Student: Which surface of the target does this minibinder cover?

Tutor: A mostly helical face, with neighbouring loops, of an RyR domain-containing protein from Bacteroidales. Every structure and binding effect here comes from computation rather than measurement.

Student: The target sequence, possibly a single domain, is: MKNIDLSKLMLPLELEELKELMAEEVHDTWAASRISEGWRYGTERNDQFKTHPCLVSYNELPEYEKEYDRRTALNTLRLIMDCGFEIKKIR

The starting binder is: SASSIDLSEFSEGSPLFQELRNEVVRLQEQGLSHAEIADAIAELFEDVSREEKVRYGRVLIQVLIRMDLRHLAGEALEKIIERQRQ

Structure prediction before any mutation:
Amino acid sequence: MKNIDLSKLMLPLELEELKELMAEEVHDTWAASRISEGWRYGTERNDQFKTHPCLVSYNELPEYEKEYDRRTALNTLRLIMDCGFEIKKIR
Amino acid sequence: SASSIDLSEFSEGSPLFQELRNEVVRLQEQGLSHAEIADAIAELFEDVSREEKVRYGRVLIQVLIRMDLRHLAGEALEKIIERQRQ
């Protein structure tokens, strides 16, 4: 059985900024969706009262929560490139 | 055409969005763990061409976000990539 490759290919430095912006977008989209359904910030998740501790700005998220959004962003970029695209930051 | 992108596919009303949401709901109803759901989604994507996988993957992200399963999205995409490379 092959182990999961823990040495992930690092993105070029210029795409790390894009990855972070995309991670923030993932969070903001989720938060906007929850707020539109009547959820608000609370210190603990409570489905009856619709409170969630992650209904804060992306920058206020604990790092382990940001890592979920970063993983989504990273794997979106990896999928795009694996399907034959190239991504470049235009100066 | 390659110059035209139909962004309506990312809305809850699109057929692809509804199809993927229904599949995720079906998997949840089976009582699968998040890892098992991610693997089942990746299996479903094996029938999607390379040219369409980006589009399907992006719709999947929106489905999972709307279902409050955003923590699953990165894992599912990772498994999709891994299966494509095999």
């Amino acid at each position: 059985m092959k182990n999961i490759d823990l040495s992930k290919l690092m993105l070029p430095l210029e795409l790390e900024e894009l990855k972070e912006l995309m991670a923030e977008e993932v969070h903001d989209t989720w938060a906007a969706s929850r707020i539109s359904e009547g959820w608000r910030y609370g210190t603990e998740r409570n489905d009856q009262f619709k409170t969630h501790p992650c209904l804060v700005s992306y920058n206020e998220l604990p790092e382990y929560e940001k890592e979920y959004d970063r993983r989504t962003a990273l794997n979106t970029l990896r999928l795009i490139m694996d399907c034959g695209f190239e991504i470049k930051k235009i100066r | 055409s390659a110059s035209s992108i139909d962004l309506s596919e990312f809305s809850e009303g699109s057929p692809l969005f509804q199809e993927l949401r229904n599949e995720v709901v079906r998997l949840q109803e089976q009582g699968l763990s998040h890892a098992e759901i991610a693997d089942a989604i990746a299996e479903l994507f094996e029938d999607v061409s390379r040219e369409e996988k980006v589009r399907y993957g992006r719709v999947l992200i929106q489905v999972l976000i709307r279902m409050d399963l955003r923590h699953l999205a990165g894992e599912a995409l990772e498994k999709i990539i891994e299966r494509q490379r095999q």

Does mutating the binder with Asp68Tyr + Gly74Arg do anything to binding?

Tutor: Yes, predicted binding falls sharply, with no reliable pose. Originally, loop residue Asp68 pairs with the target's Arg34 and Arg45, while Gly74's backbone hydrogen-bonds to target Thr72 and Asn75. Losing the charge or crowding that close approach could be responsible.

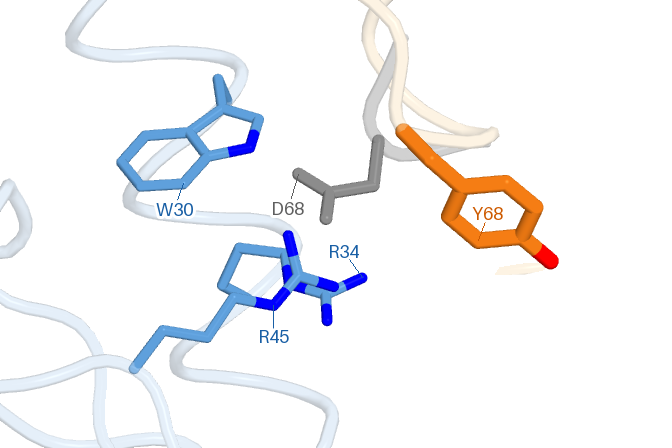
Asp68Tyr, overlaid on the earlier pose near target Trp30, Arg34 and Arg45, with the old side chain gray, the new orange and the target blue. Only one of the repeated predictions is pictured each time, with dashes for its possible hydrogen bonds; the text counts only contacts that most of the models share.

Student: Compare Arg66Lys + Glu75Asp with the best design so far: which binds more tightly?

Tutor: Neither; they look equivalent in the predictions. In helix 3, Arg66 only grazes target Ser33, whereas lysine forms a salt bridge with target Glu37. In helix 4, Asp75 turns a contact with target Arg71 into a salt bridge. Both keep their charges, and neither is carried forward.

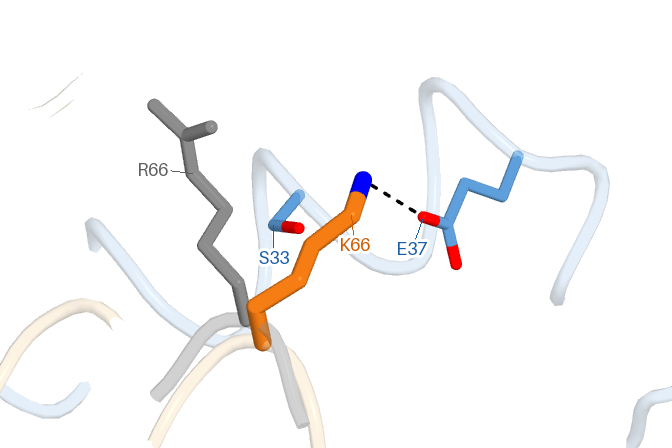
Arg66Lys with target Ser33 and Glu37.

Student: Would Val54Ala + Arg66Met + Leu77Ile be a stronger or weaker candidate?

Tutor: Much weaker, the model suggests. In helix 3, Val54 rests against the target's Leu79, Ile80 and Cys83; alanine loses Leu79. Met66 meets target Ser33, and Ile77 reaches Leu79, but perhaps neither makes up for an underfilled hydrophobic patch.

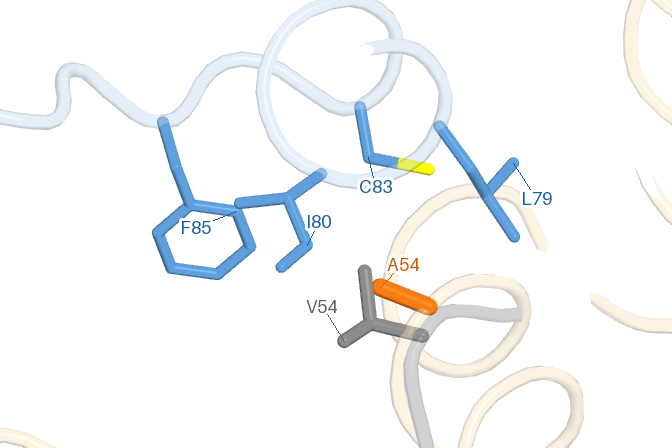
Val54Ala with target Leu79, Ile80, Cys83 and Phe85.

Student: Does Arg50Met + Arg70Phe affect binding?

Tutor: Yes, it is predicted to weaken it greatly, leaving no trustworthy pose. Arg50 normally hydrogen-bonds to target Asp82's backbone, and Arg70, in helix 4, bridges target Glu65 and Asp69. Phenylalanine cannot balance those acids, a plausible cause.

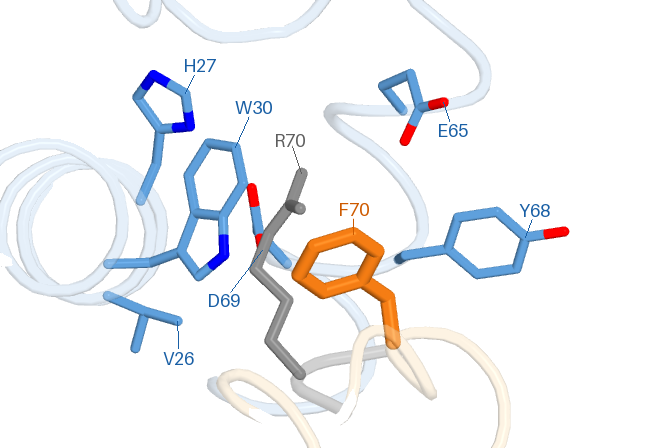
Arg70Phe with target Trp30, Glu65, Tyr68 and Asp69.

Student: Which binds more tightly, Arg66Ser + Gln84Ala or the best design so far?

Tutor: The existing design, by prediction. Ser66 merely brushes target Arg34 instead of Ser33, while Ala84, late in helix 4, loses glutamine's hydrogen bond to target Asp82. That missing bond may matter, though the mutations aren't separated.

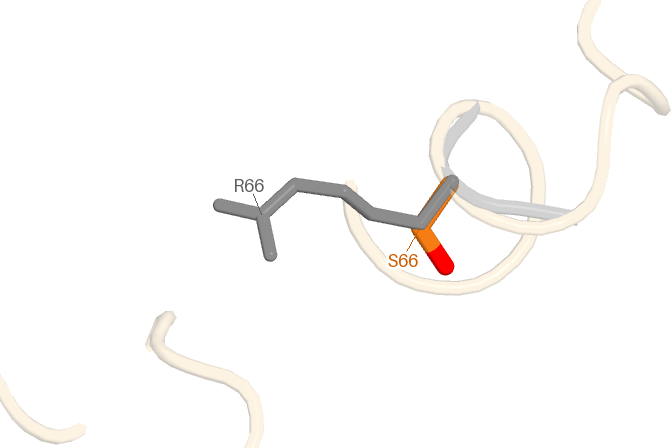
Arg66Ser, with the old binder overlaid on the new pose and no target residue near enough to draw.

Student: Would Val54Tyr + Leu77Met + Glu78Asp be stronger or weaker?

Tutor: Far weaker, it seems, with no dependable pose predicted. Tyrosine may be too bulky for valine's hydrophobic patch. The other mutations could disturb Leu77's contact with target Asn75 and Glu78's salt bridge to target Arg71.

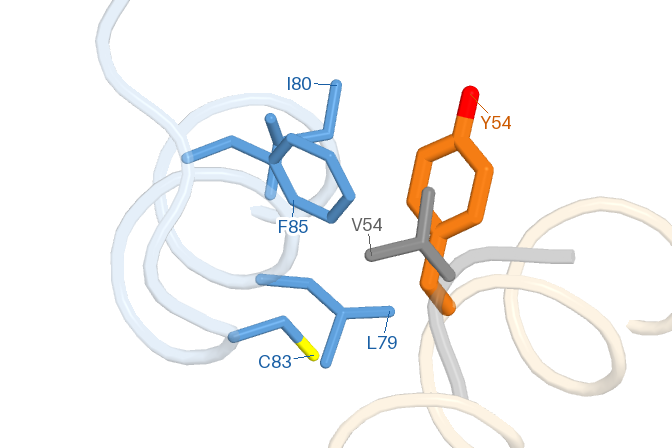
Val54Tyr with target Leu79, Ile80, Cys83 and Phe85.

Student: Does Ile65Val + Asp68Pro change anything?

Tutor: Yes, modelled binding drops steeply. In helix 3, Ile65 touches target Thr29 and Trp30; valine keeps only Trp30. Proline still touches target Arg34 but loses aspartate's salt bridges and its hydrogen bond to Trp30, probably the greater cost.

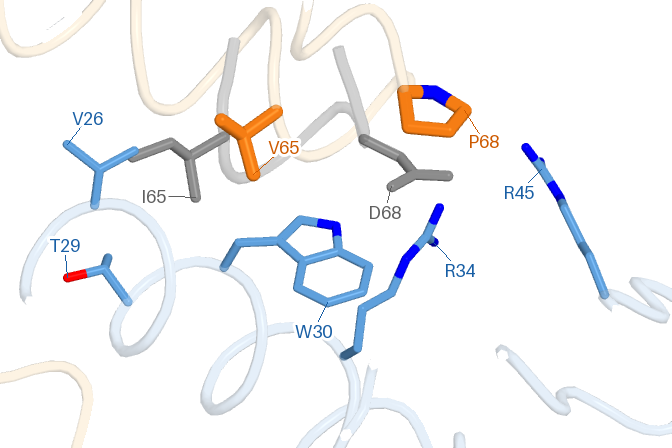
Asp68Pro and Ile65Val with target Thr29, Trp30, Arg34 and Arg45.

Student: How does Glu23Ala + Ile65Ala compare with the best design so far?

Tutor: The variant is predicted to bind more tightly, so both mutations carry forward. Position 23, in helix 1, has no steady target contact either way. Ala65 gives up target Thr29 but keeps Trp30, adding a backbone hydrogen bond to it. The binder's Phe10 and Gln62 now meet Thr29, and Gln62 bonds to target Val26's backbone. The binder may settle more favourably, though neither mutation alone can be credited.

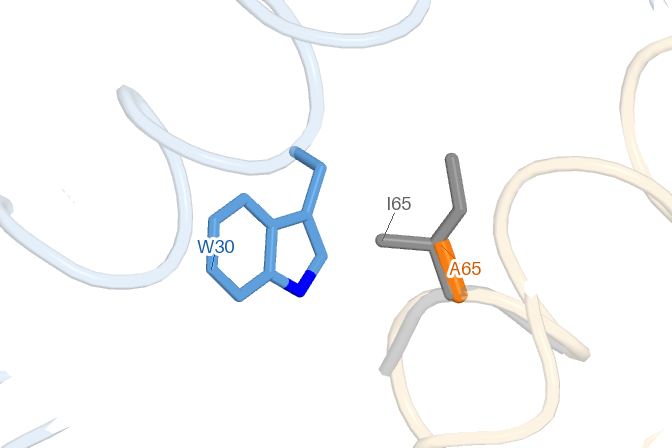
Ile65Ala beside target Trp30, with the old binder overlaid on the new pose.

Student: Would Lys53Leu + Arg66Glu + Arg85Leu be a stronger or weaker candidate?

Tutor: Weaker, as modelled. Leu53 sits more firmly than lysine against target Leu79 and Cys83. But Arg66 now pairs with target Glu37, and Arg85 with target Asp82, and both salt bridges disappear. Those losses may outweigh the hydrophobic gain.

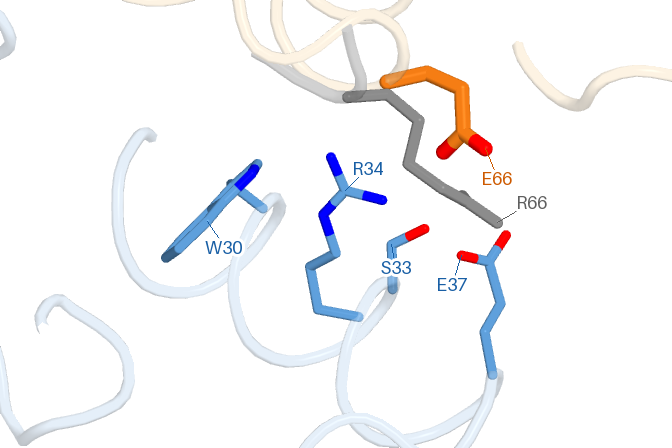
Arg66Glu with target Ser33, Arg34 and Glu37.

Student: Does Ile61Tyr + Ala73Arg do anything?

Tutor: Yes, expected binding collapses, and the pose is uncertain. Ile61 in helix 3 and Ala73 in helix 4 both lie against target Thr72, with Ile61 also touching target Val26. Larger side chains probably don't fit there.

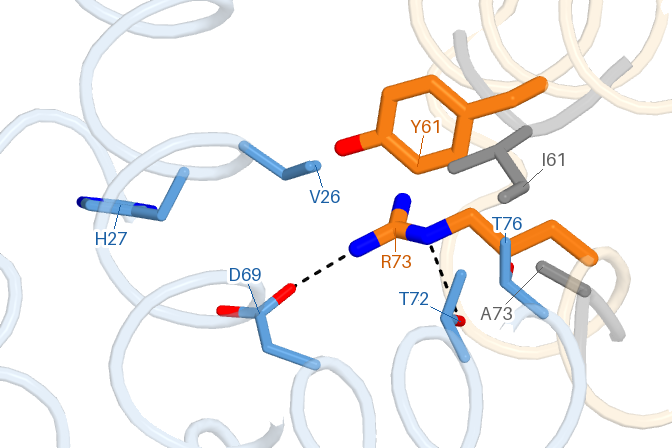
Ile61Tyr and Ala73Arg with target Val26, Asp69 and Thr72.

Student: Between Arg50Ile + Ala65Ile + Arg85Gln and the best design so far, which binds more tightly?

Tutor: The variant, by prediction, and it becomes the best design so far. In helix 3, Ile50 trades a hydrogen bond to target Asp82's backbone for hydrophobic contact with target Cys83. Gln85 hydrogen-bonds to Asp82 in place of a salt bridge, without arginine's like charge beside target Arg78. Either could help. Restored Ile65 still touches target Trp30, so alanine isn't essential there.

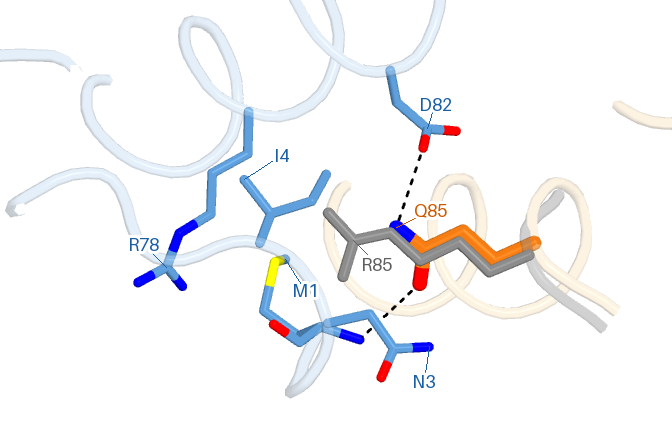
Arg85Gln with target Arg78 and Asp82.

Student: Would Asp68Trp + Leu77Met + Gln84Ile be stronger or weaker?

Tutor: Much weaker in the model, which finds no convincing pose. Asp68 currently pairs with target Arg45 and hydrogen-bonds to target His52, and Gln84 bonds to target Asp82. Greasy replacements likely forfeit these links, while Met77 may disturb the contact with target Asn75.

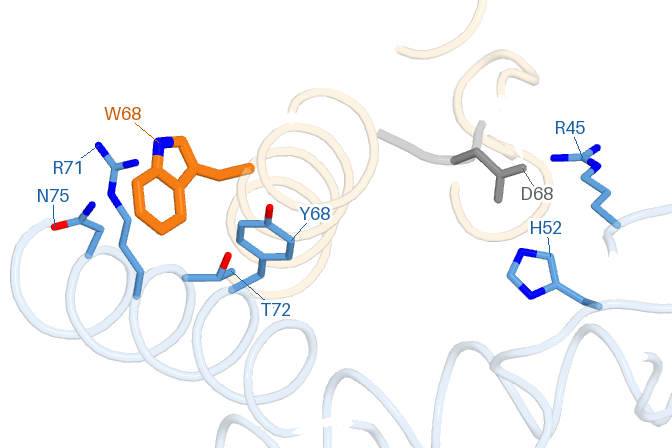
Asp68Trp, overlaid on the earlier pose near target Arg45 and His52.

Student: Does Phe10Leu + Lys53Leu + Gln85Arg affect binding?

Tutor: Yes, it weakens predicted binding, and the pose shifts. Loop residue 10 loses target Thr29, while Leu53 only matches lysine's contacts. Arg85 regains the salt bridge to target Asp82 but again sits near target Arg78. That repulsion or the lost aromatic contact could contribute.

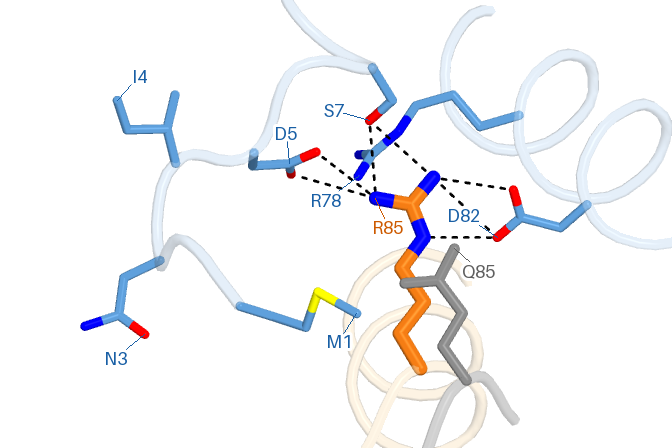
Gln85Arg with target Arg78 and Asp82.

Student: Compare Arg66His + Asp68Leu with the best design so far.

Tutor: The existing design is predicted to bind far more tightly; the variant has no credible pose. Arg66 bonds to target Ser33 and Glu37, which shorter, mostly neutral histidine may miss. Leucine cannot replace Asp68's salt bridge to target Arg45.

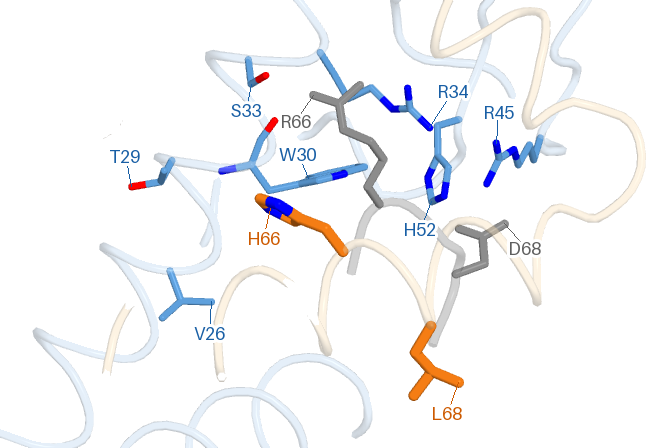
Arg66His and Asp68Leu, overlaid on the earlier pose near target Ser33, Arg34, Arg45 and His52.

Student: Would Glu12Asn + Glu75Asp be a stronger or weaker candidate?

Tutor: Weaker, the prediction says. Loop residue 12 loses a faint contact with target Glu37, and Asp75 tightens a glancing contact with target Arg71 into a salt bridge. Those changes don't explain the decline, though binder Gln62 also loses target Val26 and Thr29.

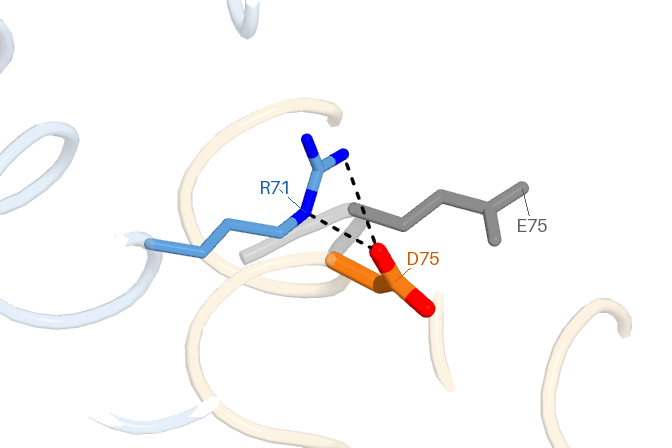
Glu75Asp with target Arg71.

Student: Does Ile61Leu + Glu78Asp do anything to binding?

Tutor: Yes, computed binding weakens greatly. Asp78 keeps the salt bridge to target Arg71 and adds another to target Arg78. Leu61 keeps target Thr72 but loses Val26, and binder Phe10 leaves target Thr29. Shape may matter more here than extra charge pairing.

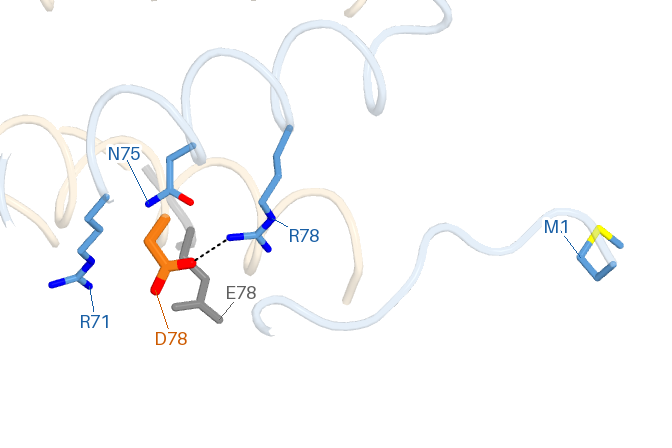
Glu78Asp with target Arg71, Asn75 and Arg78.

Student: Which design is best overall?

Tutor: The one carrying Glu23Ala + Arg50Ile + Arg85Gln, predicted to bind far better than the start, with a confidently modelled interface. Its sequence is: SASSIDLSEFSEGSPLFQELRNAVVRLQEQGLSHAEIADAIAELFEDVSIEEKVRYGRVLIQVLIRMDLRHLAGEALEKIIERQQQ

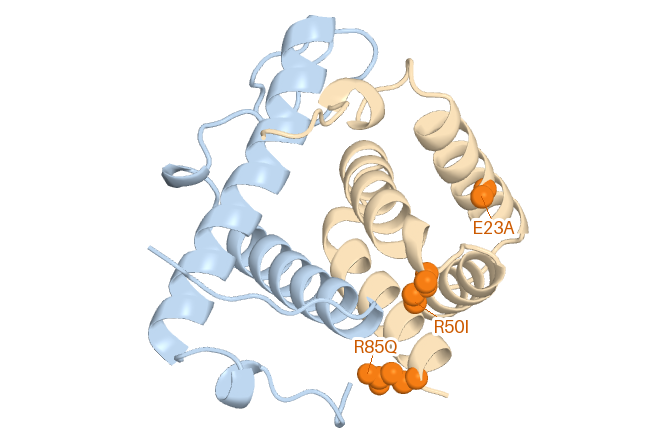
The final complex, with the target pale blue, the binder pale orange and the changed side chains as orange spheres.

Student: So what does this target want from a binder?

Tutor: The predictions favor fitted hydrophobic contacts from the binder: Ile50 and Val54 on the target's Leu79, Ile80 and Cys83 patch, Ile61 against target Val26 and Thr72, isoleucine or alanine at 65 against target Trp30, and Phe10 with Gln62 at target Thr29. Small Ala73 and Gly74 suit the close approach to target Thr72.

They also favor complementary charges: Arg66 for target Glu37, Asp68 for target Arg45, Arg70 for target Glu65 and Asp69, and Glu78 for target Arg71. Neutral glutamines at 84 and 85 suit target Asp82.

Since the mutations come in groups, individual blame is tentative. Still, the predictions favor not removing the charges at binder positions 68 and 70, resizing 54, reshaping 61, or adding bulk at 73 and 74.